# Mutating a nanobody against YoeB

A histidine, able to stack against rings and trade hydrogen bonds, sits amid a largely helical site on the endoribonuclease YoeB from an Actinomycetes bacterium.

Target sequence: MAKRLETFRLTPKAEKDLAHWHRANKAYVEKIDKLIGAIMTSPFEGIGKPEQLVGILEGHWSRRISGKDRLVYYVDGSELVVTQLRHHY

Starting nanobody: QVQLQESGGGLVQPGGSLRLSCAASGRSGYYYADGWFRQAPGKGREFVASIFRIDGDTDYTDSVKGRFTISRDNAKNTMYLQMNNLKPEDTATYYCARFQTLSNHTSPERAAHWGQGTQVTVSS

Computed backbone of the complex, before any changes:
């Protein structure tokens, strides 16, 4: 388990979600930015109520953007991969 | 490391036009926005315009809206600022900037990379 991550990237779905928030609610983009920073520092603990996901999302984690929307991610070596920034799982 | 190089500055009369270019070369890590800032003598760098990489969404400071247009040519890895109806208060050194953050693209302290600047002088 990596303690600090070195890089991050967004999948095409996560990029589409980010563009949505950039147009619809820039405060959420600021929140997402902060959550990514926190995940890079400590991938499985910290702000946003980290939750390990199960089932088809086994290996993924989530952080709360809002009551309705989640940042979904997994860690691959020292890289954070963000897969979703809208809706709930 | 990416290097940013501005060009296209110069001396122009009020009401004139200039087109600034910002060519990017070298390795550029993942990034989310490019922008233009300007600095008059004795002042800090102020936001002028930005363009979001993912969907091309643009933002402008109020004093340039309707006069300046930011655009990007991805094939040439070059960003542009078309400046029309120039005014004396537009006189400044103009810098291009690249942001690796998802937000805060109007804040110069959040920029990851800067060009060296190009002078724009608007004078009768």
């Amino acid at each position: 388990m990596a303690k600090r991550l070195e890089t991050f990237r967004l999948t095409p779905k996560a990029e589409k979600d980010l563009a949505h928030w950039h147009r619809a609610n820039k405060a959420y983009v600021e929140k997402i930015d902060k959550l990514i920073g926190a995940i890079m520092t400590s991938p499985f603990e910290g702000i946003g109520k980290p939750e390990q996901l199960v089932g088809i999302l086994e290996g993924h984690w989530s952080r709360r953007i809002s009551g309705k929307d989640r940042l979904v991610y997994y860690v691959d070596g020292s890289e954070l991969v963000v897969t979703q920034l809208r809706h709930h799982y | 490391q990416v290097q940013l190089q501005e060009s296209g500055g110069g001396l122009v009369q009020p009401g004139g036009s200039l087109r600034l270019s910002c060519a990017a070369s070298g390795r550029s890590g993942y990034y989310y926005a490019d922008g233009w800032f300007r600095q008059a003598p004795g002042k800090g760098r102020e936001f002028v315009a930005s363009i979001f990489r993912i969907d091309g969404d643009t933002d402008y400071t109020d004093s340039v809206k309707g006069r300046f247009t930011i655009s990007r040519d991805n094939a040439k890895n070059t960003m542009y600022l078309q400046m029309n109806n120039l005014k004396p208060e537009d006189t400044a050194t103009y810098y291009c900037a690249r942001f690796q953050t998802l937000s805060n693209h109007t804040s110069p302290e959040r920029a990851a990379h800067w060009g060296q600047g190009t002078q724009v002088t608007v004078s009768s």

Numbering runs sequentially along each chain. Every structure and outcome here comes from a model's prediction, not from a laboratory measurement.

That histidine, the target's His22, meets the binder's CDR2 loop, while CDR1 reaches Phe8 and Glu15, and CDR3 lies over Asp33. Each mutant is compared with the parent sequence, the best design up to that point.

## Threonine 101 to leucine, serine 103 to lysine

Is binding better after these mutations? Prediction: no, it is far worse.

In CDR3, Thr101 only grazes the target's Asp33, while Ser103 hydrogen-bonds to it and rests against Val29 and Glu30. The mutant has no reliable pose. Lysine might seem to suit these acids, but either larger side chain may crowd the helix.

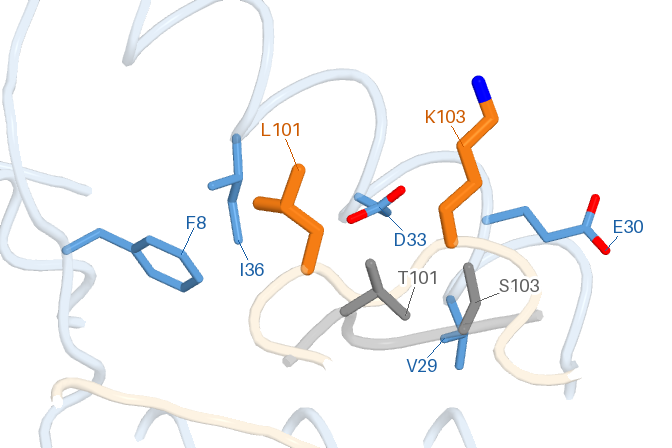
Serine 103 to lysine and threonine 101 to leucine near the target's Glu30 and Asp33, with old side chains gray, new ones orange and target residues blue. In every panel, a dashed line is a polar contact in that particular model; a bond that most other predictions lack is treated as absent in the text.

## Aspartate 55 to proline, aspartate 59 to isoleucine

Is this mutant a stronger or weaker candidate? Prediction: much weaker, it seems.

Asp55 in CDR2 touches the target's Ala19 and forms a salt bridge with Arg23; Asp59 has no steady contact. The model cannot place the mutant with confidence. Proline removes a charge and may distort the loop.

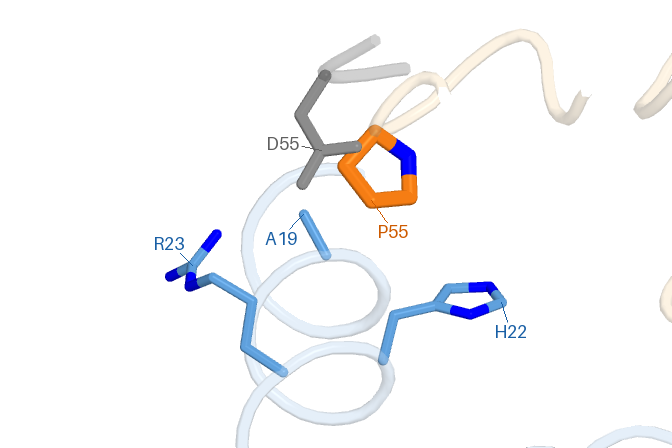
Aspartate 55 to proline beside the target's Ala19, His22 and Arg23.

## Tyrosine 30 to leucine, arginine 53 to glutamine, isoleucine 54 to histidine, leucine 102 to serine

Which tag fits: better, worse or tie? Prediction: worse, by far.

The binder's Tyr30, Arg53 and Ile54 meet the target's Glu15 through a hydrogen bond, a salt bridge and packing, respectively. Leu102 covers the target's hydrophobic Phe8, Leu18 and Ile36. No dependable pose emerges, plausibly because both regions are disturbed together.

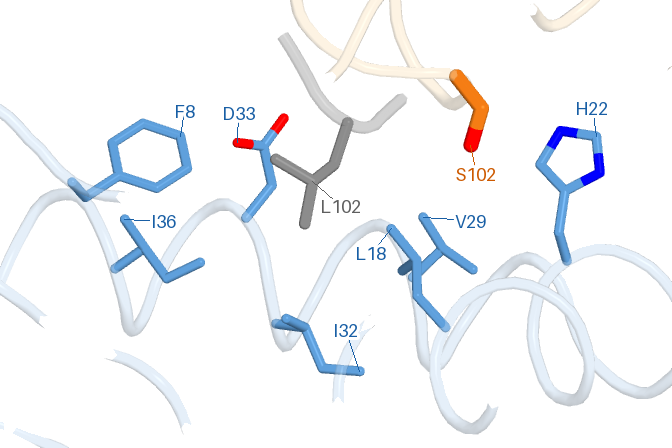
Leucine 102 to serine, laid onto the parent's pose, near the target's Phe8, Leu18 and Ile36.

## Aspartate 55 to glycine, leucine 102 to valine

Do these mutations weaken the interaction? Prediction: yes, they weaken it.

The mutant's placement is uncertain. Glycine cannot pair with the target's Arg23, and valine, though hydrophobic, may be too short for the patch Leu102 covers. Either could be responsible.

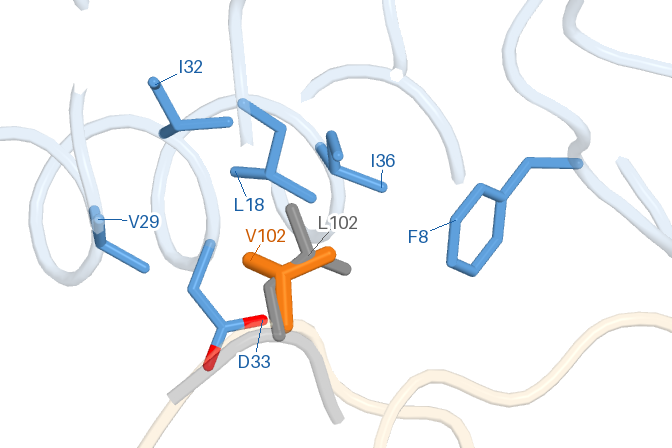
Leucine 102 to valine facing the target's Phe8, Leu18 and Ile36.

## Threonine 101 to serine, asparagine 104 to aspartate

Should affinity rise? Prediction: no, little change is expected.

Ser101 skims the target's Asp33 as threonine does, and Asp104 loses asparagine's faint touch on Glu30. Both CDR3 positions appear peripheral. The parent sequence stays.

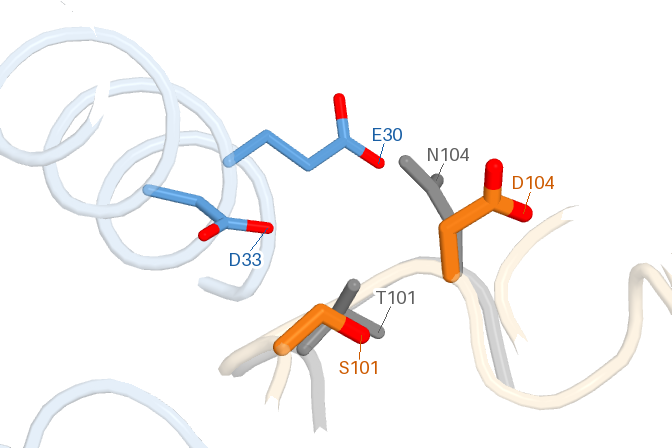
Threonine 101 to serine and asparagine 104 to aspartate near the target's Glu30 and Asp33.

## Alanine 33 to glycine, phenylalanine 52 to asparagine

Does binding improve here? Prediction: no, it gets worse.

Binder position 33 makes no steady contact either way. Phe52 lies against the target's Leu18 and His22, whereas Asn52 only brushes His22. Despite new contacts elsewhere, Tyr32 leaves the target's Leu18 and Asp55 loses its salt bridge. The missing ring is a plausible cause.

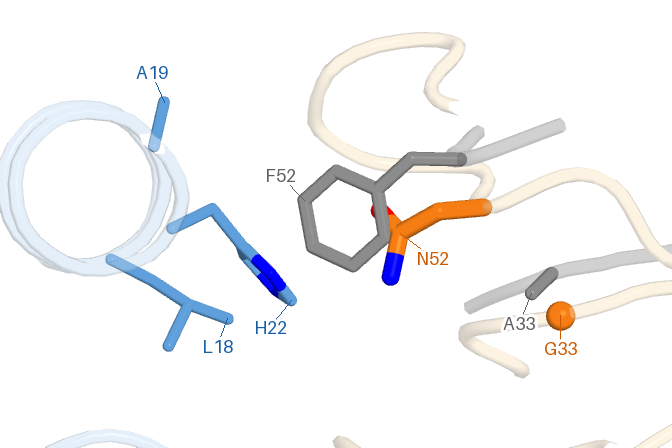
Phenylalanine 52 to asparagine, with alanine 33 to glycine, near the target's Leu18 and His22.

## Tyrosine 32 to threonine, arginine 53 to alanine, isoleucine 54 to aspartate, aspartate 57 to glutamate

Would this be a stronger or weaker candidate? Prediction: far weaker, it seems.

In the parent sequence, Tyr32 covers the target's Phe8 and Leu18, and Asp57 hydrogen-bonds to His22. No convincing pose is found. Removing Arg53 while putting an acid beside the target's Glu15 may turn attraction into repulsion.

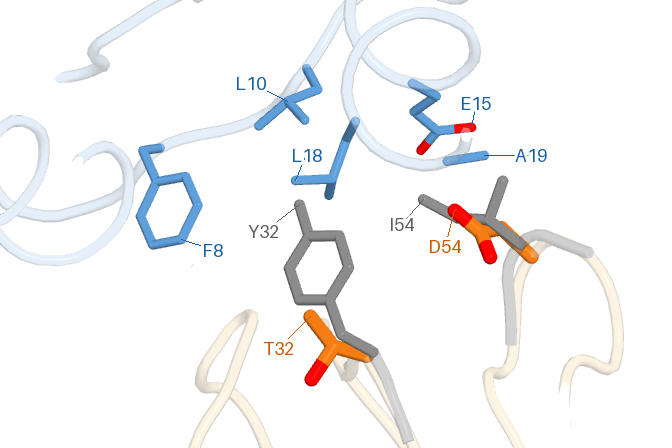
Isoleucine 54 to aspartate and tyrosine 32 to threonine, laid onto the parent's pose, near the target's Phe8, Glu15 and Leu18.

## Tyrosine 30 to asparagine, phenylalanine 52 to tyrosine

Better, worse or tie? Prediction: better, by a wide margin.

Asn30 gives up tyrosine's hydrogen bond to the target's Glu15 and lightly touches Phe8, Arg9 and Leu10. Tyr52 keeps a ring against His22, whose hydrogen bond passes from the binder's Asp57 to Asp55. Leu102 adds packing on the target's Ile32 and a backbone hydrogen bond to Asp33. The loops may settle more snugly, though neither mutation can claim sole credit. This mutant becomes the parent sequence.

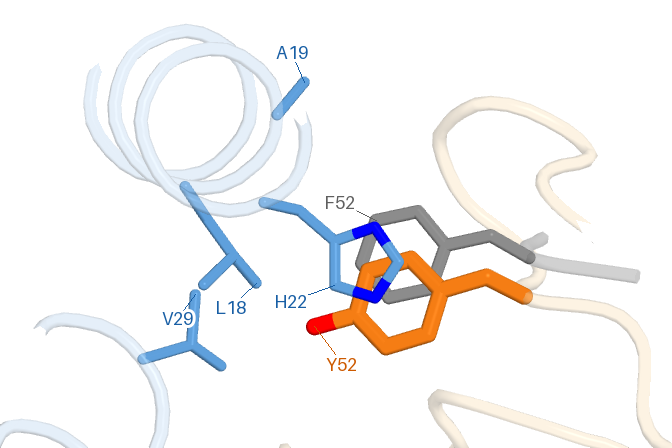
Phenylalanine 52 to tyrosine beside the target's Leu18 and His22.

## Arginine 53 to proline, serine 103 to threonine

Is the interaction weakened? Prediction: yes, severely.

The model finds no trustworthy pose. Proline cannot replace Arg53's salt bridge to the target's Glu15. Threonine keeps serine's hydroxyl, but its branch may fit poorly beside the target's Asp33.

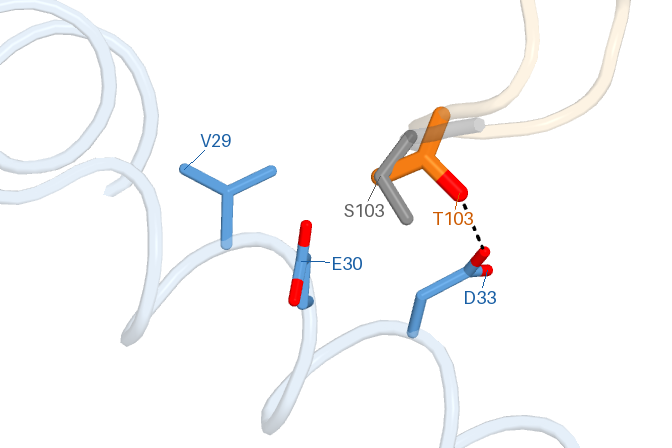
Serine 103 to threonine near the target's Glu30 and Asp33.

## Aspartate 34 to glutamate, serine 103 to alanine

Is higher affinity expected? Prediction: no, it stays about the same.

Binder position 34 has no steady contact before or after. Ala103 trades serine's hydrogen bonds to the target's Asp33 for packing and still meets Glu30, suggesting the hydroxyl is dispensable. The parent sequence is kept.

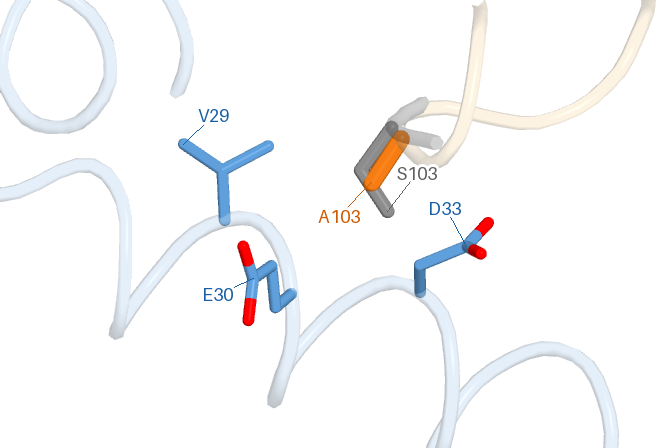
Serine 103 to alanine against the target's Glu30 and Asp33.

## Alanine 33 to glycine, serine 103 to alanine

Is binding better after this pair? Prediction: better, yes.

Ala103 again gives up the hydrogen bonds, now nestling against the target's Val29 as well as Glu30 and Asp33. The binder's Gly33 has no steady contact. Since Ala103 ties with a different partner, glycine may help indirectly, but the contacts do not show how. Both mutations carry forward.

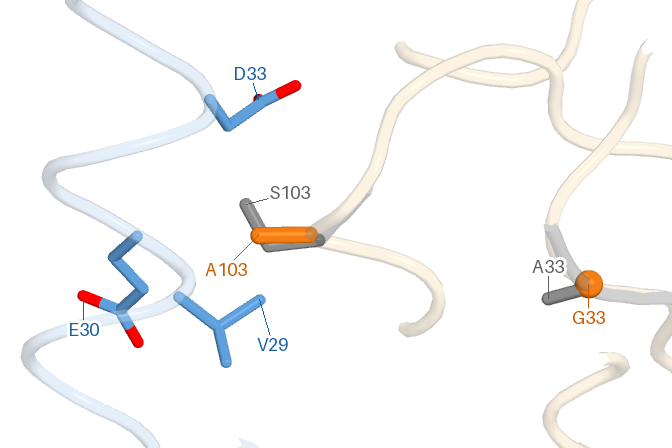
Serine 103 to alanine, with alanine 33 to glycine, near the target's Val29, Glu30 and Asp33.

## Glycine 29 to serine, asparagine 30 to proline, aspartate 34 to glutamate, isoleucine 54 to valine

Stronger candidate or weaker? Prediction: stronger, it seems.

Binder positions 29 and 34 stay out of steady contact. Pro30 rests on the target's Arg9, replacing a hydrogen bond that Asn30 makes in the current parent to Phe8's backbone. Val54 keeps isoleucine's contacts with the target's Glu15 and Ala19 and adds Leu18. Tyr32 leaves Leu18 for Leu10 and Glu15, hydrogen-bonding to Leu10's backbone. Proline may help shape CDR1, but no mutation is isolated. All four enter the parent sequence.

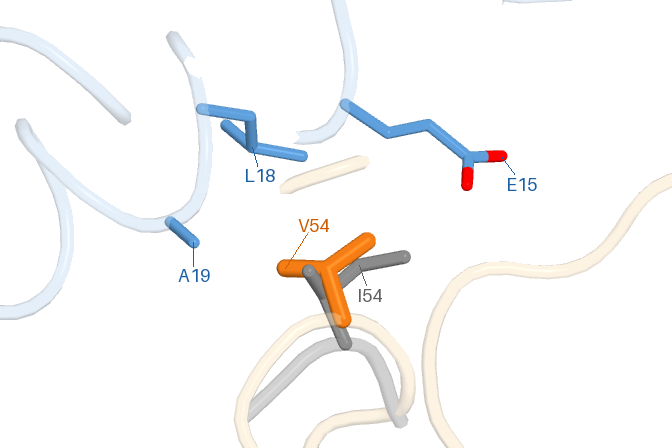
Isoleucine 54 to valine beside the target's Glu15, Leu18 and Ala19.

## Threonine 101 to valine, leucine 102 to glycine, alanine 103 to leucine, arginine 110 to valine

Is this one better, worse or a tie? Prediction: much worse.

No reliable pose remains. These CDR3 mutations remove Leu102's hydrophobic side chain and Arg110's charge, which pairs with the target's Asp33, while enlarging position 103. Any of these might unseat the loop.

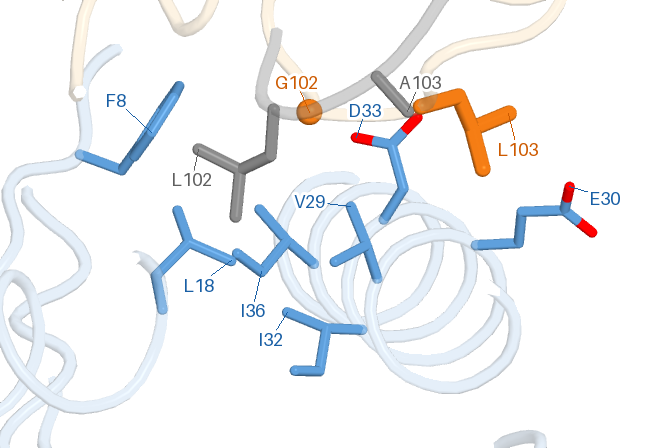
Leucine 102 to glycine and alanine 103 to leucine near the target's Phe8, Leu18, Asp33 and Ile36.

## Tyrosine 52 to valine, valine 54 to asparagine, aspartate 55 to asparagine, threonine 101 to valine

Do these changes loosen the interaction? Prediction: yes, greatly.

The pose shifts. Binder positions 52, 54 and 55 lose steady contact with the helix bearing the target's Leu18 and His22, while Val101 still only grazes Asp33. CDR2's fit probably depends on ring, nonpolar and polar contacts together.

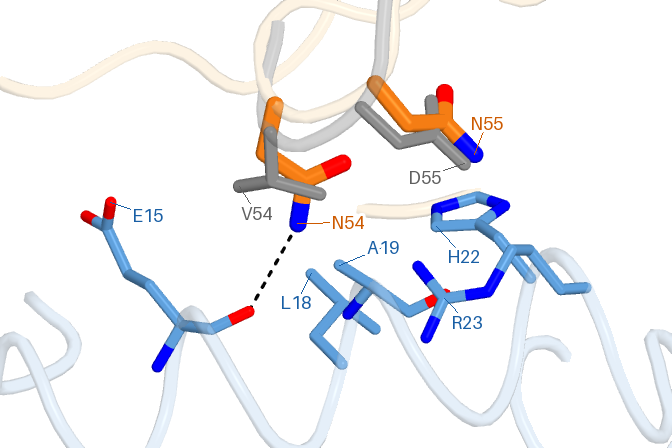
Valine 54 to asparagine and aspartate 55 to asparagine near the target's Glu15, Ala19 and His22.

## Tyrosine 52 to phenylalanine, arginine 53 to histidine, threonine 101 to serine, leucine 102 to phenylalanine

Should affinity increase? Prediction: no, a large decrease is expected.

Phe52 keeps tyrosine's contacts, Ser101 stays marginal, and Phe102 extends leucine's reach to the target's Leu10 and Ile32. But His53 loses the salt bridge to Glu15, and the binder's Pro30 and Tyr32 shed packing. Broader hydrophobic contact apparently does not compensate.

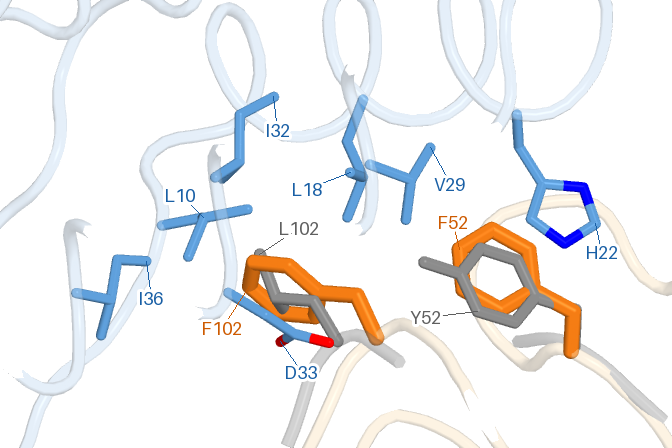
Leucine 102 to phenylalanine and tyrosine 52 to phenylalanine near the target's Leu10, Leu18, His22 and Ile32.

## Tyrosine 32 to phenylalanine, aspartate 55 to tryptophan

Is binding better with these mutations? Prediction: no, far worse.

The mutant cannot be placed confidently. Phenylalanine lacks the hydroxyl that probably bonds Tyr32 to the target's Leu10 backbone, and tryptophan may be too bulky where Asp55 hydrogen-bonds to His22.

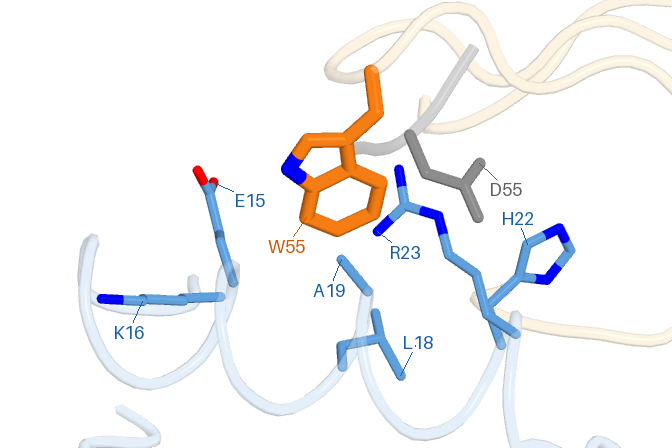
Aspartate 55 to tryptophan near the target's Ala19, His22 and Arg23.

## What the target wants

The best design carries Ser29, Pro30, Gly33, Glu34, Tyr52, Val54 and Ala103. It is predicted to bind far better than the start, with a confidently modelled interface.

Final sequence: QVQLQESGGGLVQPGGSLRLSCAASGRSSPYYGEGWFRQAPGKGREFVASIYRVDGDTDYTDSVKGRFTISRDNAKNTMYLQMNNLKPEDTATYYCARFQTLANHTSPERAAHWGQGTQVTVSS

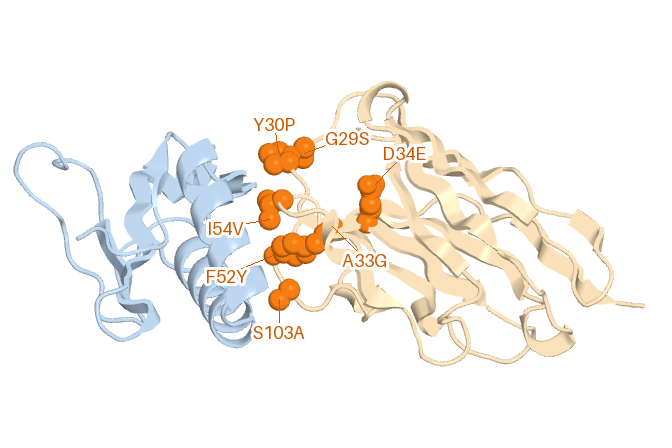
The final complex, target pale blue and binder pale orange, with side chains that differ from the start as orange spheres.

Although the mutations are never tested singly, the predictions favor a consistent pattern. Leu102 covers the target's Phe8, Leu18 and Ile36. Arg53 and Arg110 supply positive charges for the target's Glu15 and Asp33. Around the target's His22, the binder does best with an aromatic Tyr52, a compact nonpolar Val54, a hydrogen-bonding Asp55, and Asp57, which also pairs with the target's Lys26. Pro30 and Tyr32 hold the target's strand, and a small Ala103 fits against its helix.

The predictions disfavor mutants that remove either arginine, shrink Leu102, enlarge position 103, lose the ring at 52, make 54 polar, or replace Tyr32 or Asp55.